Editing a minibinder against a RelE/ParE family toxin

The starting design is a helical minibinder set against a type II toxin-antitoxin system RelE/ParE family toxin from Bacteroidota.

Target: MALKIIWNKRALNNFNKILDYLEHSFGEQTAKSFVVRSYNIIEQLSENPNLGSLELKAKNIRGILISKHNRLFYRLTEEEIILLNFFDIRQKPKKKKY

Starting design: MSKENKRLIQLVEELFEDVISELEEMAGDPNAAKALKEVKELFKEVKKEAKKASDDDVADFLGKKKAKLRKILKKYGINVEGLQ

A model of the two together, with the target as the first chain:
């Protein structure tokens, strides 16, 4: 049974920031490819929630690569996959991942 | 509706238009013709729901519609560049 996807505010905001950056720096096709890749991963997670690597056991937080430079961090609950952040892995280590 | 959500809707609608165009180029294939019919119906739903969607729901509903698009193409054995 597929789990419900919940977009938290930070995830939505950073998803949109990445799209804006990609569109302006590399064009619409690059932004569109990121949308496709992101949605494909989210669909896979809804059917296989443990696909991502465990990041924080106590809160059941996992991470999965969307692209070369971006990871999706999410939290599993009994019924939901909560999208926490789309994170640019090139950012400095002190940047909060989730 | 926010600027960001309008852009996301535009990108997903263009994805649908690209898929429809590619399916139309396959017009001699009976499976492509069946897929085209279903994709066009799904695209009508996307356009209708995009007009009604609250800002909080846009990213989620578009993801679900994109997932349905992929399933239709899989059902008919169609492989479209840029959807993988």
């Amino acid at each position: 049974m597929a789990l419900k996807i919940i977009w938290n505010k930070r995830a939505l905001n950073n998803f949109n920031k990445i799209l804006d950056y990609l569109e302006h720096s590399f064009g619409e096709q690059t932004a569109k490819s990121f949308v496709v890749r992101s949605y494909n991963i989210i669909e896979q997670l809804s059917e296989n929630p443990n696909l991502g690597s465990l990041e924080l056991k106590a809160k059941n937080i996992r991470g999965i690569l969307i692209s070369k430079h971006n990871r999706l961090f999410y939290r599993l609950t009994e019924e939901e996959i909560i999208l926490l952040n789309f994170f640019d892995i090139r950012q400095k280590p002190k940047k909060k991942k989730y | 509706m926010s600027k960001e959500n309008k852009r996301l809707i535009q990108l997903v609608e263009e994805l649908f238009e690209d898929v429809i165009s590619e399916l139309e180029e396959m017009a001699g294939d009976p499976n492509a013709a069946k897929a085209l019919k279903e994709v066009k119906e799904l695209f009508k739903e996307v356009k209708k729901e995009a007009k009604k969607a609250s800002d909080d729901d846009v990213a989620d509903f578009l993801g679900k519609k994109k997932a349905k698009l992929r399933k239709i193409l899989k059902k008919y054995g169609i492989n479209v560049e840029g959807l993988q």

On the binder's first helix, Leu8, Leu11 and Leu15 cover the target's Phe15, Ala31, Val35 and Val36, flanked by salt bridges to target Asp20, Glu23 and Lys32. Its third helix lies against target Trp7, Tyr39, Asn40 and Glu43. All structures and changes in binding described here are computed, not measured. Every edit is to the binder, and each variant is built on and compared with the running best.

1. Q: Is the Gly63 to Tyr variant worth synthesizing for tighter binding? A: No, it is predicted to bind far worse. Gly63, in the third helix, only grazes target Tyr39, whereas tyrosine packs against target Ile5, Tyr39, Ile42 and Glu43. But the binder shifts, and its Arg7 loses target Asn16, Leu19 and Asp20. Fitting the ring may come at the first helix's expense.

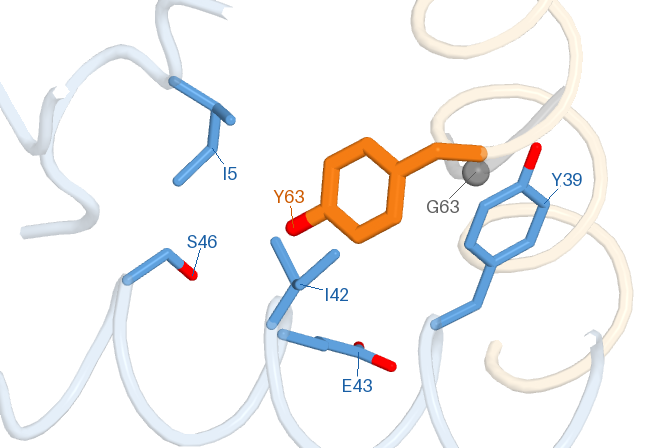
Gly63 to Tyr, with the old residue in gray, the new in orange, and target Ile5, Tyr39, Ile42, Glu43 and Ser46 in blue. Throughout, dashed lines are the polar contacts of just the one model drawn; a bond that most other predictions lack is treated as absent in the text.

2. Q: For binding, is Asp29 to Glu an upgrade or a downgrade? A: A predicted upgrade, and it becomes the running best. Neither acid at this loop position touches the target steadily, so the contacts do not explain the gain.

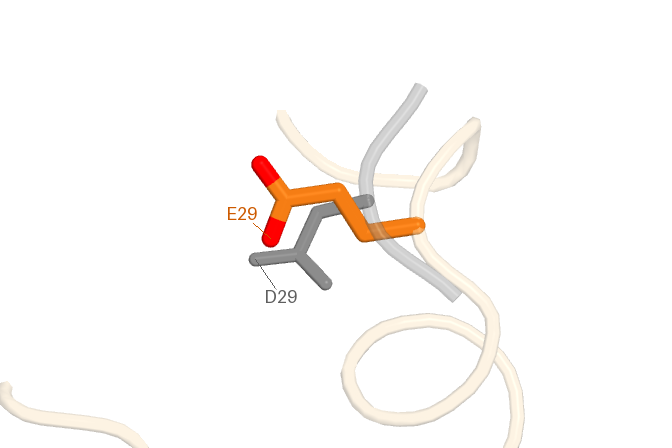
Asp29 to Glu, with no target residue near enough to draw.

3. Q: Would Glu4 to His, Gln10 to Leu and Leu83 to Trp together make binding worse or better? A: Far worse, by prediction. In the running best, first-helix Glu4 rests on target Asn16, Gln10 hydrogen-bonds to target Glu28, and the backbone of loop residue Leu83 bonds to target Asn40. The variant cannot be placed reliably, and no single edit can be blamed.

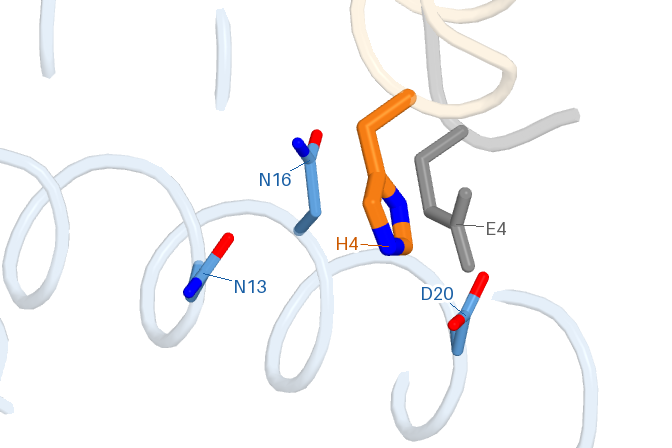
Glu4 to His, beside target Asn13, Asn16 and Asp20.

4. Q: What does Gly63 to Tyr do to the interaction with Glu29 now in the binder? A: It is predicted to loosen it greatly. Where glycine brushes target Tyr39, tyrosine leaves no dependable binding arrangement. Glu29 alone apparently does not help the binder accommodate the ring.

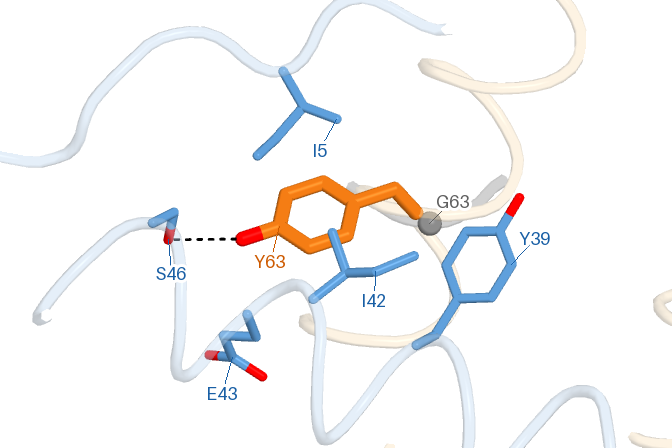
Gly63 to Tyr, beside target Ile5, Tyr39, Ile42, Glu43 and Ser46.

5. Q: Is Asp60 to Glu expected to increase affinity? A: No; a large decrease is expected. Asp60, in the third helix, sits against target Trp7, and the glutamate variant has no trustworthy placement. The charge is unchanged, so the extra length may be the trouble.

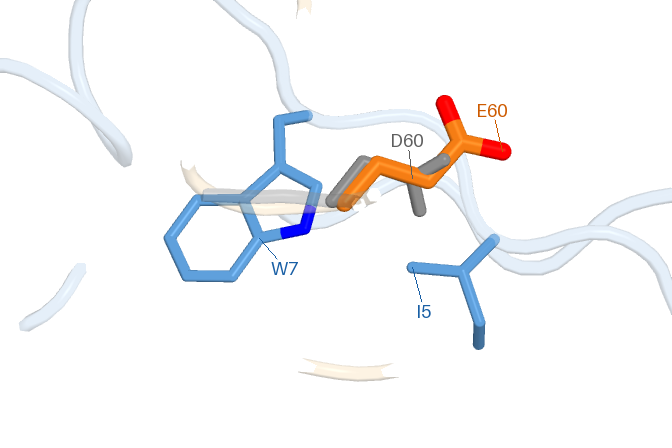
Asp60 to Glu near target Ile5 and Trp7, with the variant overlaid on the earlier design's pose.

6. Q: With Leu15 to Ile, Gly63 to Tyr and Gly82 to Ala, should the design keep, gain or lose binding? A: It is predicted to gain, and all three edits carry forward. In the first helix, Leu15 packs on target Val36, while isoleucine also reaches target Lys32 and Val35. Tyr63 again covers target Ile5, Tyr39, Ile42 and Glu43. Loop residue 82 skims target Val36 either way. Since tyrosine fares badly alone, one or both companion edits may help seat it, but neither is tested separately.

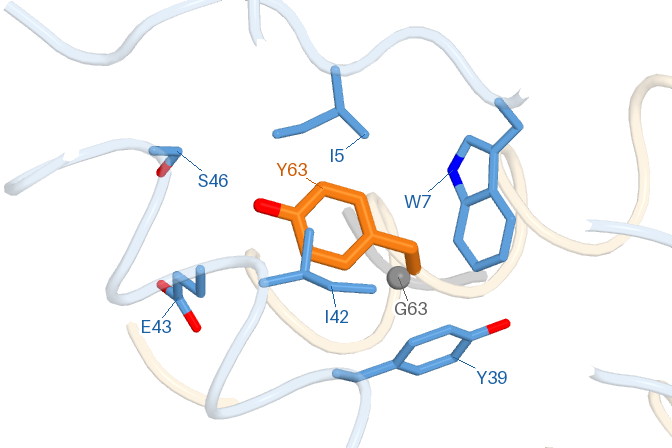
Gly63 to Tyr, among target Ile5, Trp7, Tyr39, Ile42, Glu43 and Ser46.

7. Q: Is the Lys71 to Ile variant worth making for tighter binding? A: Probably not; predicted binding is about the same, and the running best stands. Third-helix Lys71 now only grazes target Glu43, and isoleucine makes no lasting contact, so there seems little to lose.

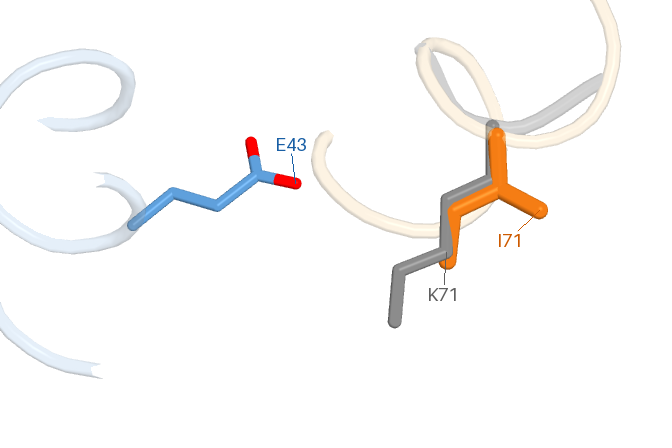
Lys71 to Ile, near target Glu43.

8. Q: Is Asp56 to Val an upgrade or a downgrade? A: A predicted downgrade. This loop aspartate lightly touches target Lys9 and Leu12, and valine holds neither. Binder Gln10 gains a hydrogen bond to target Glu28, but binder Leu62 comes off target Tyr39. The acid may suit the nearby lysine or steady the start of the third helix.

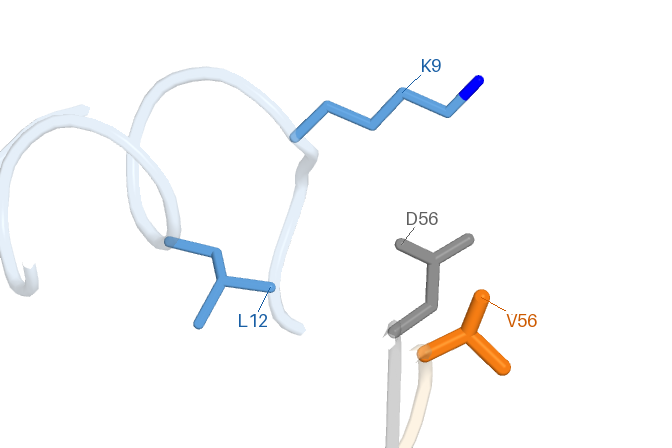
Asp56 to Val, near target Lys9 and Leu12.

9. Q: Would Ile15 to Trp, Asp56 to Glu and Leu83 to Thr together make binding worse or better? A: Far worse, as modelled. Beforehand, Ile15 fits against target Lys32, Val35 and Val36, Asp56 brushes target Lys9 and Leu12, and Leu83's backbone bonds to target Asn40. Afterward, no convincing complex emerges. Tryptophan could crowd the valines, but its effect is not isolated.

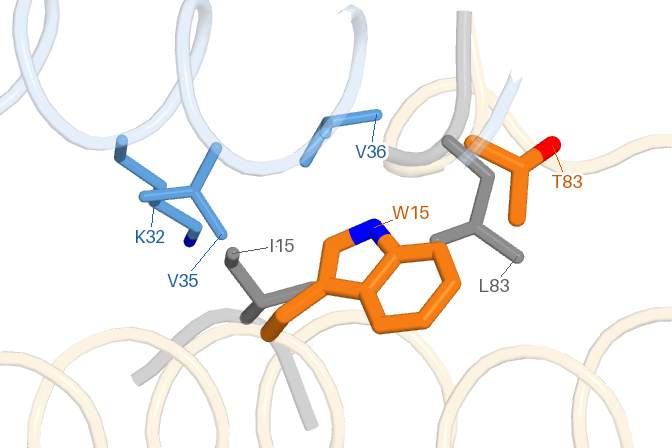
Ile15 to Trp and Leu83 to Thr, with target Lys32, Val35 and Val36.

10. Q: What does Leu62 to Phe do to the interaction? A: It loosens it sharply in the prediction. Third-helix Leu62 packs against target Tyr39, which phenylalanine hardly reaches. A new salt bridge from binder Lys66 to target Glu43 does not compensate. The flat, rigid ring probably fits this space less well than leucine.

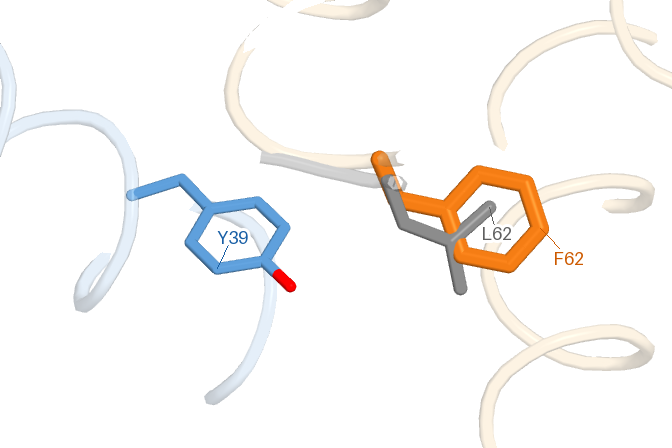
Leu62 to Phe, beside target Tyr39.

11. Q: Is Arg7 to Gln expected to increase affinity? A: No; a decrease is expected. First-helix Arg7 forms a salt bridge with target Glu23. Glutamine still packs there, and hydrogen-bonds to Glu23 and the backbone of target Leu19. Neutral bonds seem a poor substitute for positive charge on this acidic patch.

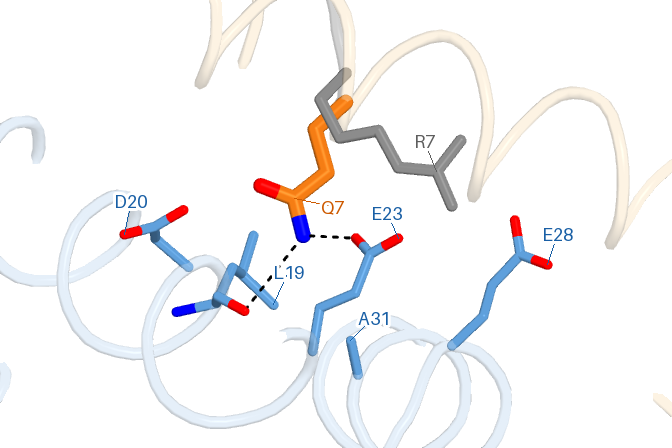
Arg7 to Gln, among target Leu19, Asp20, Glu23, Glu28 and Ala31.

12. Q: Should the Ile15 to Asn variant keep, gain or lose binding? A: A large loss is predicted. Isoleucine packs against target Lys32, Val35 and Val36, while asparagine merely skims Lys32 and Val36. A polar amide is probably ill suited to this greasy surface.

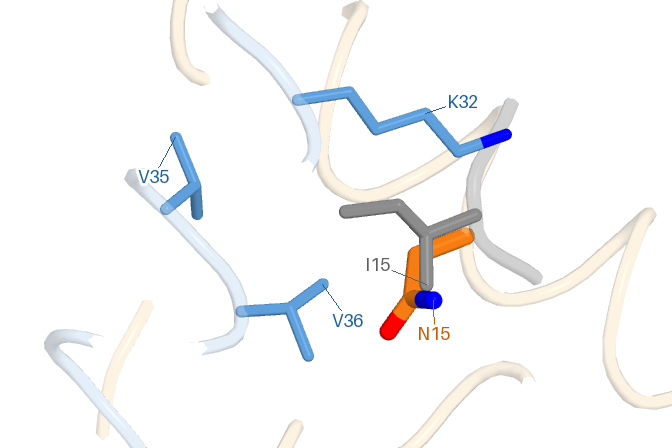
Ile15 to Asn, facing target Lys32, Val35 and Val36.

13. Q: Is the Leu11 to Met variant worth synthesizing for tighter binding? A: Probably not; computed binding is essentially unchanged, so leucine stays. Both side chains pack from the first helix onto target Ala31 and Lys32, though with methionine, binder Ile15 loses target Val35. The site appears to accept either hydrophobic residue.

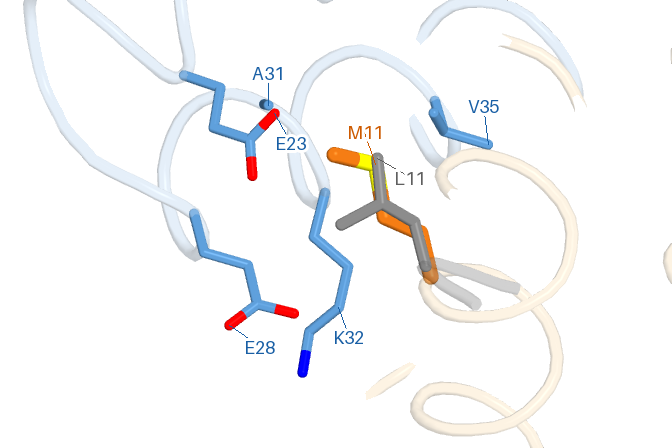
Leu11 to Met, among target Glu23, Glu28, Ala31, Lys32 and Val35.

14. Q: Is Ala59 to Gly an upgrade or a downgrade? A: An upgrade in the prediction, and the new running best. Third-helix Ala59 packs on target Trp7 and bonds through its backbone to target Tyr39; glycine only brushes target Trp7 and Leu12. Binder Tyr63 now packs on Trp7, and binder Asp60 trades its packing there for a hydrogen bond to Trp7's backbone. Binder Leu8 and Leu62 come off target Val35 and Tyr39, respectively. Removing the methyl group may let the helix settle more favorably around Trp7.

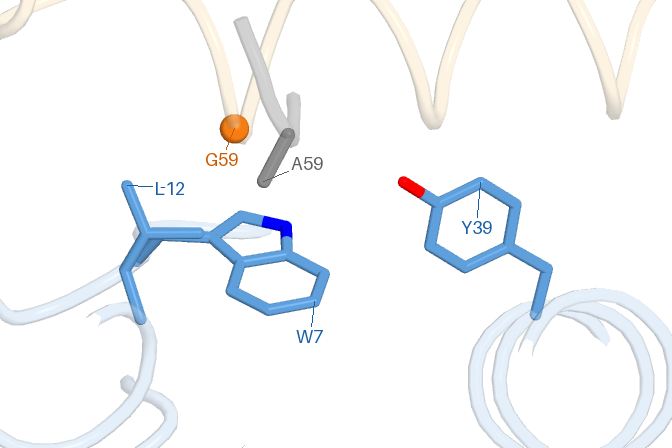
Ala59 to Gly, near target Trp7, Leu12 and Tyr39.

15. Q: Would Gly59 to Pro, Lys66 to His and Gln84 to Asn together make binding worse or better? A: The prediction is far worse. The binder sits differently, with residue 59 moving from target Trp7 and Leu12 to graze target Lys32 and Val36. Third-helix Lys66 packs on target Val36 and Tyr39 and hydrogen-bonds to target Asn40; histidine instead meets target Phe15 and bonds to target Asn16 and Tyr39. Terminal residue 84 loses its light touch on Val36. Proline may distort the helix, but the edits cannot be disentangled.

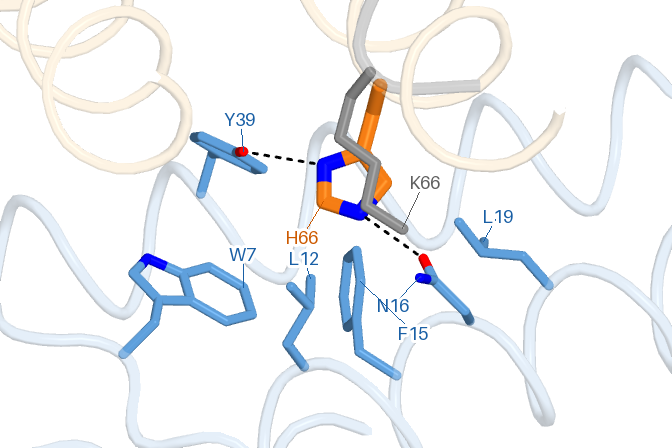
Lys66 to His near target Trp7, Leu12, Phe15, Asn16, Leu19 and Tyr39, with the old binder overlaid on the new pose.

16. Q: What does Ala67 to Glu do to the interaction? A: Nothing notable; predicted binding holds, and alanine stays. Third-helix Ala67 just reaches target Glu43, and glutamate puts a like charge beside it. Any repulsion seems tolerable here.

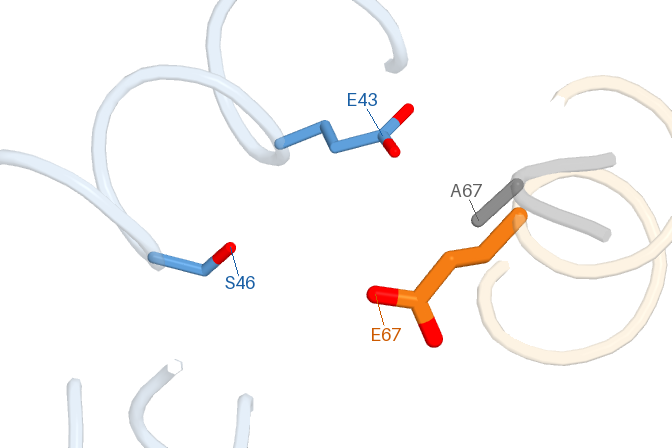
Ala67 to Glu, near target Glu43 and Ser46.

The best design overall carries Leu15 to Ile, Asp29 to Glu, Ala59 to Gly, Gly63 to Tyr and Gly82 to Ala. It is predicted to bind far better than the start, with a confidently modelled interface.

Final design: MSKENKRLIQLVEEIFEDVISELEEMAGEPNAAKALKEVKELFKEVKKEAKKASDDDVGDFLYKKKAKLRKILKKYGINVEALQ

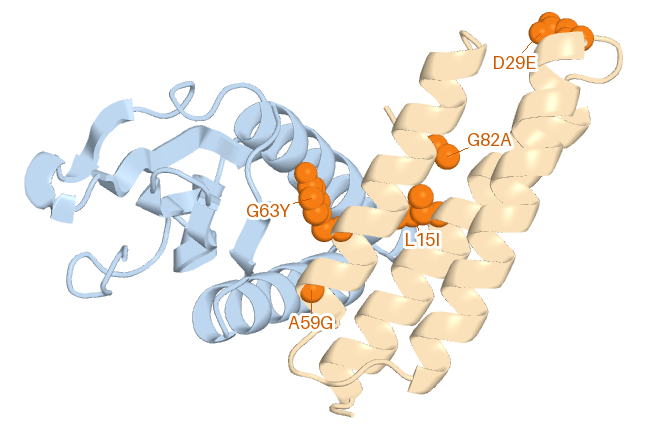
The final complex, with the target pale blue, the binder pale orange, and side chains that differ from the start as orange spheres.

On the binder's first helix, the predictions favor a positive charge at position 7 for target Glu23 and Glu28, leucine or methionine at 11, and isoleucine at 15 against target Lys32, Val35 and Val36. Binder Leu8 covers target Phe15, while binder Glu14 and Asp18 pair with target Lys32, though these three are never varied.

On the third helix, they favor glycine at 59 and aspartate at 60 beside target Trp7, and leucine at 62. Tyr63 spans target Ile5, Trp7, Tyr39, Ile42 and Glu43, but appears in an improved design only alongside Ile15 and Ala82. Binder Lys66 holds target Val36, Tyr39 and Asn40, and binder Arg70 pairs with target Glu43. Positions 67 and 71 tolerate the edits tried, and Glu29 is favored for reasons the contacts do not reveal.

The predictions argue against neutral glutamine at binder position 7, polar asparagine at 15, valine at 56, the longer acid at 60, phenylalanine at 62, and tyrosine at 63 without its companion edits.